# Fitting a minibinder to a site of rings and charges

How can one small protein cover exposed hydrophobic side chains while also satisfying nearby charges? The target, a pyridoxamine 5'-phosphate oxidase N-terminal domain-containing protein from Actinomycetes, poses this problem with a site that mixes aromatic rings, arginines and a glutamate.

Target sequence: MPAELSEQVRKRLQEPNFWYVATVTPDGAPHVTPMWVGLEDGLIVFNTSVGRIKEENLRNDARVHLSHADADDPYDRVQIFGRAVRLVEGAEAERGMDRLARKYLGLSGYPWLVEGEQRVHVLVEPERVRRIVGVEPFRPGVIPS

Starting 79-residue minibinder: MKKKFSEAEARRLLRKALNGAPDLFEDLDAEDAEEIKDKALEFAKSLPADSSEEDVIFALINKLFELEREVKERKAASQ

Predicted structure:
């Protein structure tokens, strides 16, 4: 059963944060790199291309772990355990990369002039979510109640 | 007289372009990644400072993928 995403988690996915995205190699090892992510129709998305490690890993094992922590507070973090339910290619994958580029870079689209890059848009269904909040910093002159 | 991007501006623009290619370095050695970054930085510094930010970032992303292809071709030829 898909996990529900709280408003706080949805906001964090909608902001241009880099998320560490883990996949599993064919021999069972973890592979983790930062990625652009987004939220589309309740699914978490990221984009890769044919022949890259994540693309090959996901064709063998659909498990995905996504993690983001606040730059100043590692205990302000979200961990998402999910599965890749679709790997989209072609024009739809290119449009998915365009949406991510608009979000992260403020560009009108993504430059597809690199011949031979075949984009893959990965749609992830969240299955479990862990949200941990950090401690609010002390502010001088304000006494916490 | 047209100015070129300063070192700081070129680095900022390259950093933003690298953010646009997060899977680029997925399978590169650190040495190759540094080579690509150094060459892309020199490319960024060669551009007119009045170029639009979007055009520069597009050019840098394309350059980064071009440089990755060149490294991969060089490594394939040495086998």
């Amino acid at each position: 059963m898909p996990a529900e995403l709280s408003e706080q988690v949805r906001k964090r996915l909608q902001e241009p944060n880099f998320w560490y995205v883990a996949t599993v190699t064919p021999d069972g090892a973890p592979h983790v790199t930062p990625m652009w992510v987004g939220l589309e129709d309740g699914l978490i998305v990221f984009n890769t291309s044919v022949g890259r490690i994540k693309e090959e890993n996901l064709r063998n094992d659909a498990r995905v772990h996504l993690s983001h922590a606040d730059a100043d507070d590692p205990y302000d973090r979200v961990q998402i355990f999910g599965r890749a339910v679709r790997l989209v290619e072609g024009a739809e994958a290119e449009r998915g990369m365009d949406r991510l580029a608009r979000k992260y870079l403020g560009l009108s689209g993504y430059p597809w002039l690199v011949e031979g890059e075949q984009r893959v848009h990965v749609l992830v269904e969240p299955e479990r979510v862990r949200r941990i909040v950090g401690v609010e910093p002390f502010r001088p002159g304000v006494i916490p109640s | 007289m047209k100015k070129k991007f300063s070192e700081a501006e070129a680095r900022r623009l390259l950093r933003k372009a690298l953010n646009g290619a997060p899977d680029l370095f997925e399978d590169l050695d650190a040495e190759d990644a540094e080579e690509i970054k150094d060459k892309a930085l020199e490319f960024a510094k060669s551009l007119p400072a009045d170029s639009s930010e979007e055009d520069v970032i597009f050019a840098l992303i394309n350059k980064l993928f071009e440089l990755e292809r060149e490294v991969k071709e060089r490594k394939a030829a040495s086998q």

All structures here are predicted, and changes in binding are computed from them rather than measured. Each trial edits the reference, the best binder so far.

## The end of helix 1 and the adjoining loop

Binder G20 grazes target W36, M97 and L105. What does G20→E do? Predicted affinity is far lower, and no reliable pose emerges. A larger, charged side chain probably fits poorly among these hydrophobic neighbours.

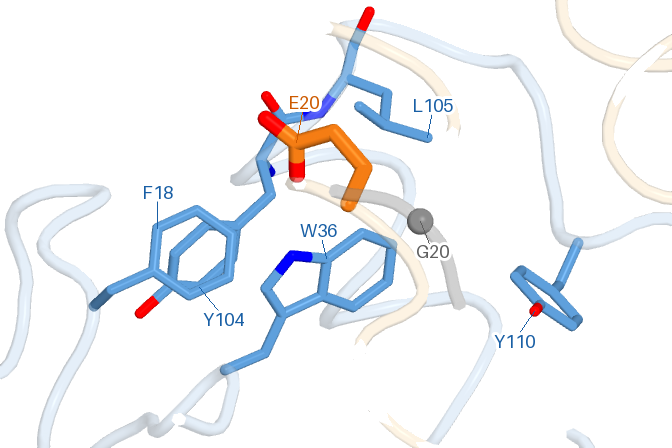
G20→E, overlaid on the earlier pose near target W36, L105 and Y110, with the old side chain gray, the new one orange and target residues blue. The close-ups each come from a single predicted structure, whose polar contacts are dashed; the discussion ignores those that don't recur across predictions.

Binder D23 forms salt bridges with target R52 and R119, E54 contacts target L107 and S108, and F65 rests on target V114 and E117. What follows from D23→E, E54→D and F65→D? The set lowers predicted affinity and leaves the pose uncertain. Repulsion between D65 and target E117 is plausible, but no edit is isolated.

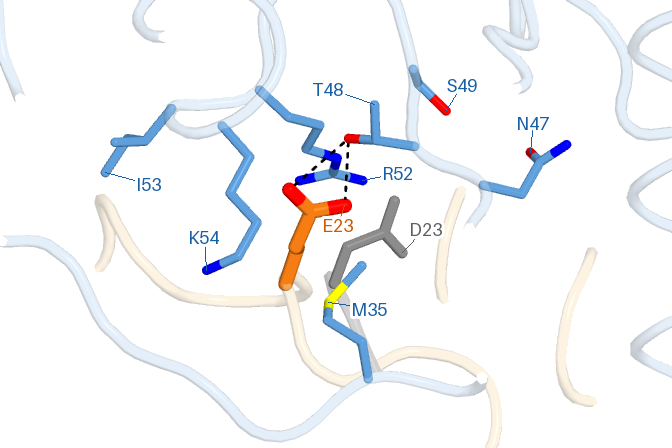
D23→E near target T48, S49 and R52.

Binder E26 lies against target H31 and I53 and hydrogen-bonds to the target backbone at I53 and K54. How does E26→W fare alongside G20→V and D23→W? Again predicted affinity is lower, with no dependable pose. Added bulk and the loss of two carboxylates could both contribute.

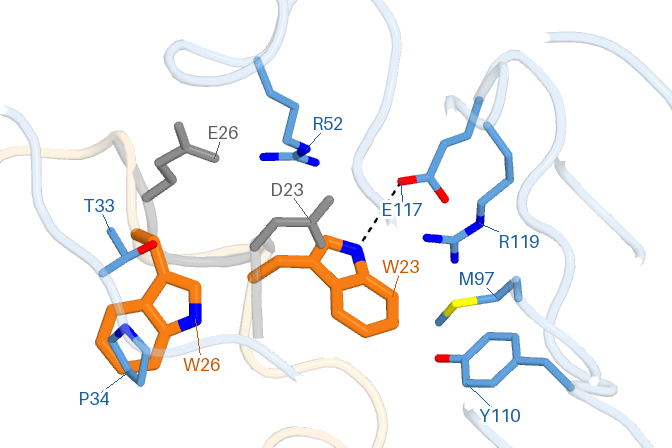
D23→W and E26→W with target T33, R52 and R119.

Binder N19 contacts target F18 and W36, A21 has no steady partner, and F58 leans on target L107 and P111. What about N19→Y, A21→R and F58→G? Predicted affinity is higher, and all three edits enter the reference. Y19 lies against target F18, W36, Y104 and L105, while R21 pairs with target E117 despite nearby arginines. Binder E54 now reaches target W112, perhaps because removing the F58 ring makes room. The credit cannot be divided from this trial alone.

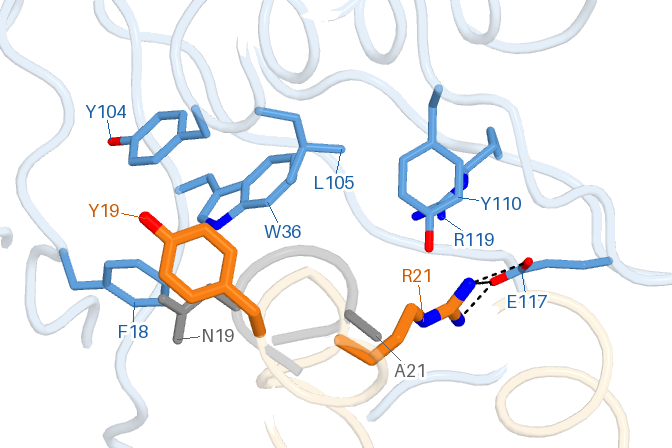
N19→Y and A21→R with target F18, W36, Y104 and E117.

Binder D23 now pairs with target R52 but sits near the like charge of target E117, while binder L60 has no lasting target contact. Where do D23→E and L60→I lead? They give higher predicted affinity, and both are kept. E23 forms a salt bridge with target R119, and I60 stays off the interface. The longer acid may place its charge better, though an internal effect of I60 remains possible.

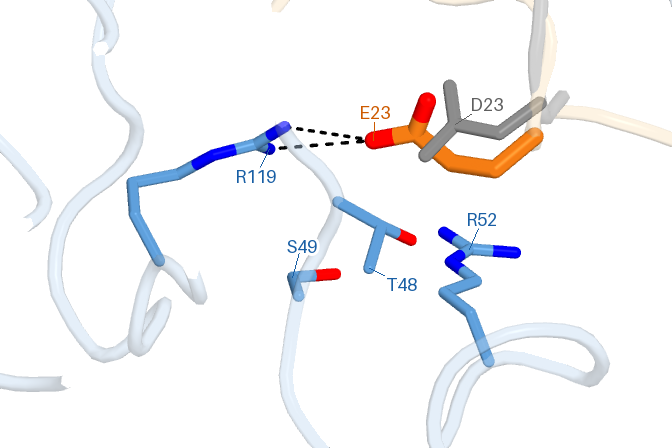
D23→E beside target S49, R52 and R119.

Binder R21 engages target Y110, W112 and E117, and E23 contacts both target arginines. What happens on reverting them with R21→A and E23→D? Predicted affinity is about the same, so the reference stays. A21 loses the arginine's contacts, but D23 pairs with both target arginines and binder N62 gains hydrogen bonds to the target backbone, which may compensate.

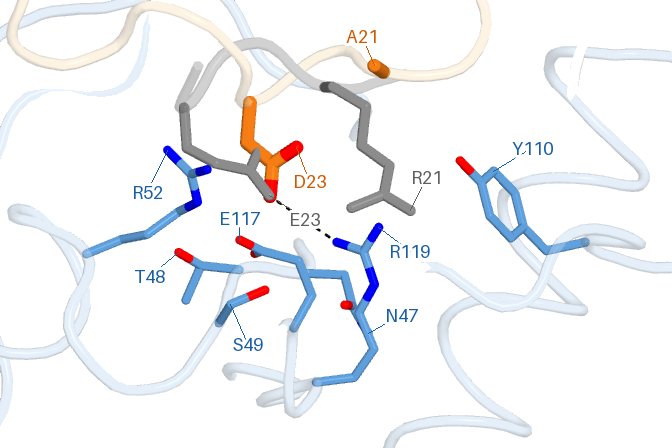
E23→D and R21→A with target R52, Y110, E117 and R119.

Binder N62 brushes target V114, and binder F65 presses against it. What if N62→V and F65→D accompany E23→W, which replaces the acid paired with target R119? The result is lower predicted affinity. W23 contacts target R52, M97, Y110 and R119 but cannot form a salt bridge, and D65 sets a charge against nonpolar target V114. Either could outweigh the added packing.

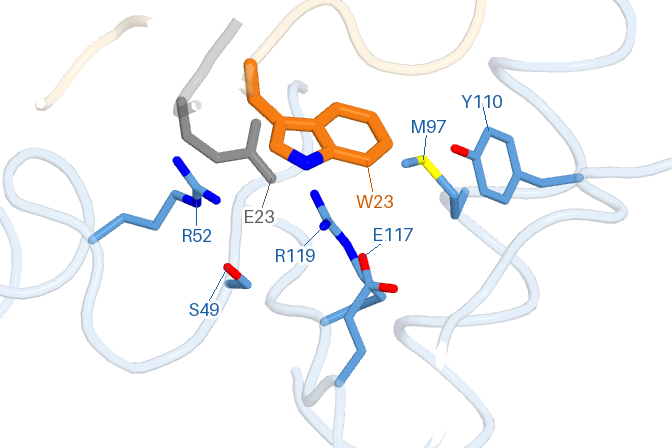
E23→W among target R52, M97, Y110 and R119.

Binder Y19 covers target F18, W36, Y104 and L105. What does Y19→N do together with R21→A and E23→D? Predicted affinity is essentially unchanged, and the reference stands. N19 only skims the patch, while binder N62 again bonds to the target backbone. This variant differs from the start only by F58→G and L60→I, suggesting that one or both contribute to the earlier gains.

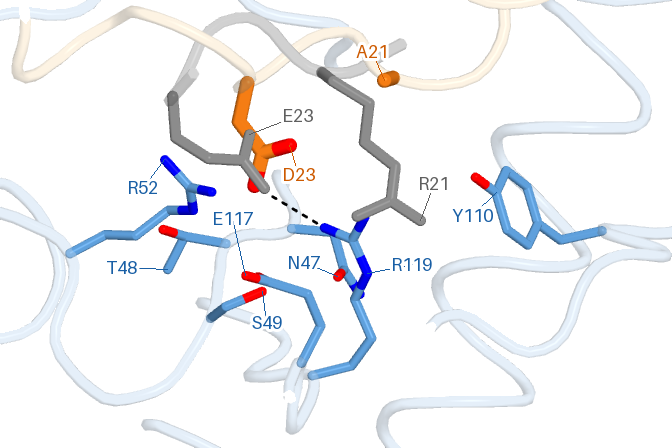
E23→D and R21→A near target R52, Y110, E117 and R119.

## The loop's flank and the aromatic patch

Binder E26 rests on target I53 and hydrogen-bonds to its backbone, while F65 meets target V114. How do E26→L and F65→H fare? Predicted affinity is much lower. L26 lies on target T33, H65 still meets target V114, and binder Y19 and R21 lose some contacts. Leucine's side chain cannot accept a hydrogen bond, which may explain part of the drop.

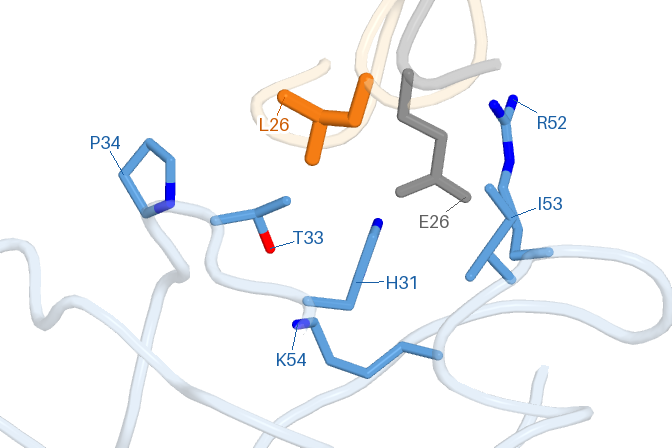
E26→L near target H31, T33 and I53.

What comes of R21→P and E26→I, replacing the partners of target E117 and I53? The pair gives far lower predicted affinity. The pose shifts: P21 meets target W36 and M97, I26 meets target T33, and Y19 leaves most of its patch. Proline may distort the loop, although the acid at binder position 26 is also missing again.

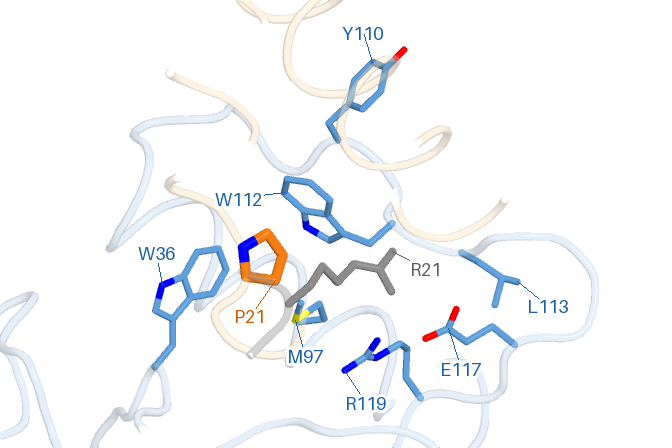
R21→P with target W36, M97, Y110 and E117.

Binder Y19 spans the aromatic patch, I57 contacts target W112, and N62 skims target V114. What is the effect of Y19→I, I57→V and N62→T? Predicted affinity comes out lower. I19 packs only against target F18, with a backbone hydrogen bond to target W36. V57 retains target W112, and T62 has no steady partner. Reduced coverage of the patch is a possible cause.

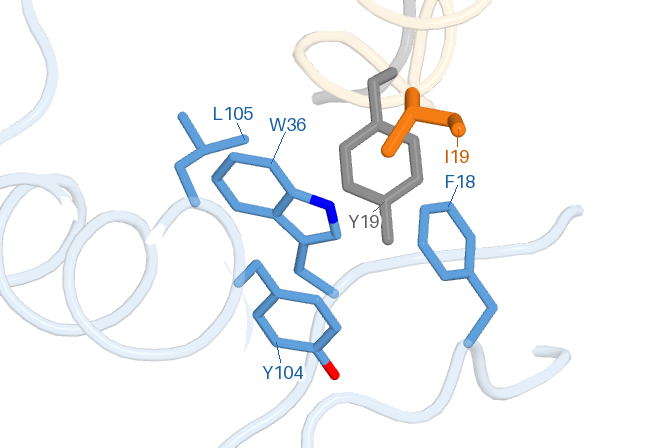
Y19→I beside target F18, W36, Y104 and L105.

Binder G58 lightly touches target W112. What if Y19→I comes with G58→W instead? This time predicted affinity is far lower. I19 makes the same contacts as before, and W58 lies against target W112. The steeper fall suggests that bulk at binder position 58 is costly despite the contact it adds.

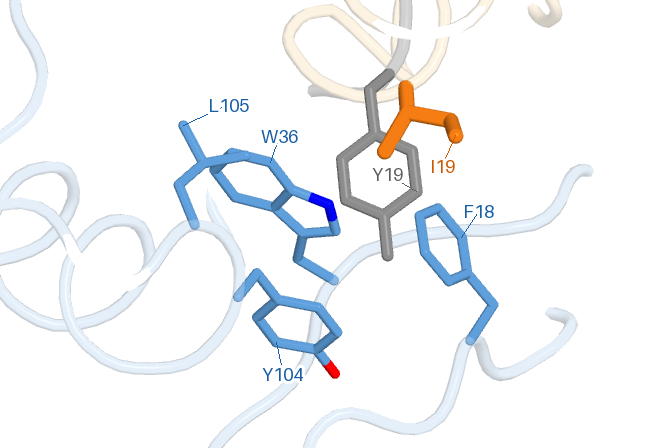
Y19→I facing target F18, W36, Y104 and L105.

Binder P22 sits on target M35, L24 grazes target R52, and binder E68 forms a salt bridge with that arginine. What do P22→I, L24→I and E68→K produce? Much lower predicted affinity results, without a trustworthy pose. Reversing the charge beside target R52 and losing proline's constraint on the loop are both plausible causes.

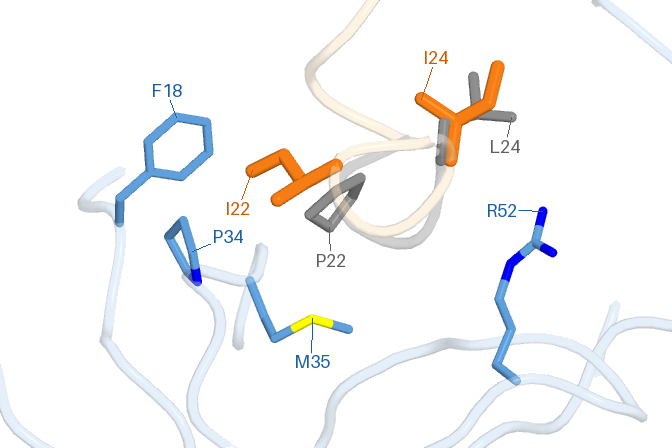
P22→I and L24→I near target F18, M35 and R52.

Binder R21 hydrogen-bonds to target Y110 and W112 and pairs with target E117. What does R21→M do alone? It makes predicted affinity far lower. M21 finds no steady partner, and binder E23 loses its salt bridge to target R119. Lost arginine contacts cannot be the whole explanation, since alanine is tolerated here alongside D23. Those variants gain hydrogen bonds through binder N62, a possible compensation not seen with methionine.

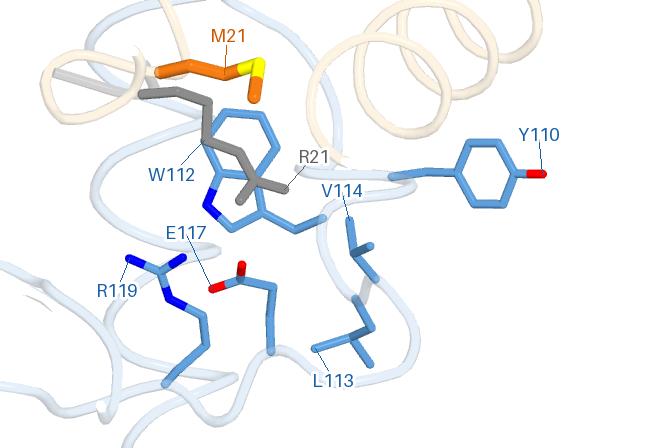
R21→M with target Y110, W112 and E117.

## The face of helix 3

Binder E54 lies against target P111 and W112, with a backbone hydrogen bond to the latter. How does E54→I fare? Predicted affinity is higher, and the edit joins the reference. I54 keeps the backbone bond but adds no packing, so the contacts do not explain the gain. Removing a charge from nonpolar surroundings may help.

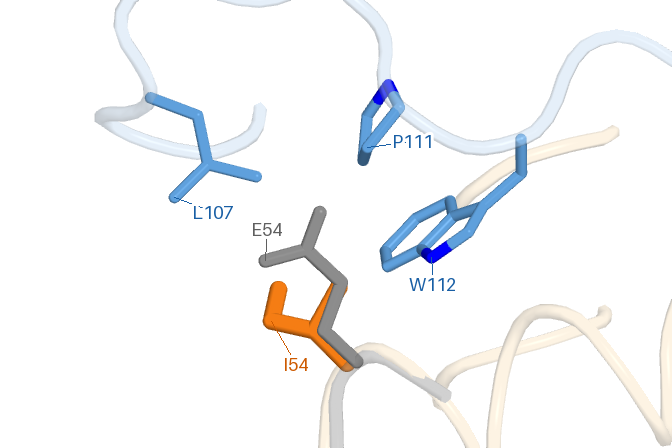
E54→I near target L107, P111 and W112.

Binder F25 just reaches target R52, and F65 rests on target V114. What follows from F25→L and F65→W? Together they give higher predicted affinity, and both are carried forward. W65 spans target V114 and E117, L25 remains marginal, and binder E23 gains hydrogen bonds to target S49 and R52. The broader ring, a resettled loop or both may be responsible.

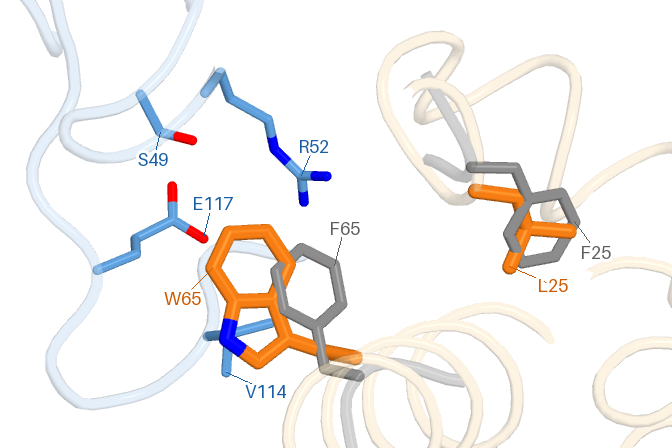
F65→W and F25→L with target S49, R52, V114 and E117.

## The whole interface

The best design carries N19→Y, A21→R, D23→E, F25→L, E54→I, F58→G, L60→I and F65→W. Its predicted affinity is far higher than that of the start, and its interface is modelled with confidence.

Final sequence: MKKKFSEAEARRLLRKALYGRPELLEDLDAEDAEEIKDKALEFAKSLPADSSEIDVIGAIINKLWELEREVKERKAASQ

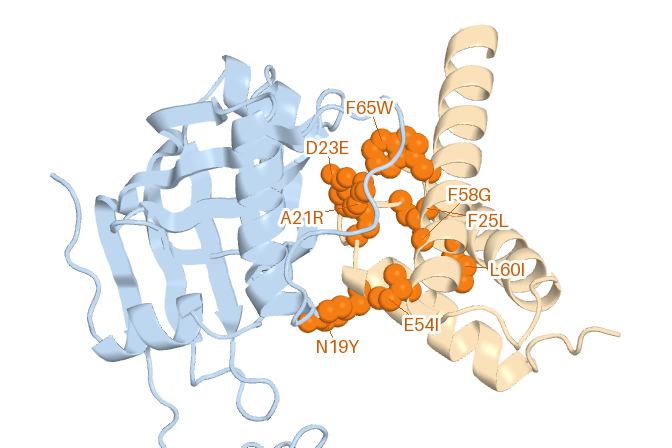
The final complex, with the target pale blue, the binder pale orange and side chains that differ from the start as orange spheres.

The predictions favor binder acids at positions 23 and 68, facing target R52 and, for position 23, target R119. Around the target's aromatic residues they favor binder Y19, a tiny G20 and P22, with R21 reaching target Y110 and E117, although the combination of binder N19, A21 and D23 does about as well. Along binder helix 3, they favor nonpolar I54 and a small residue at 58 near target W112, and a large aromatic at 65 over target V114.

The predictions disfavor glutamate at binder position 20 and methionine at 21. On the weaker evidence of combined edits, they also argue against proline at 21, hydrophobic replacements for the acids at 23 and 26, bulk at 58, aspartate at 65 and a positive charge at 68.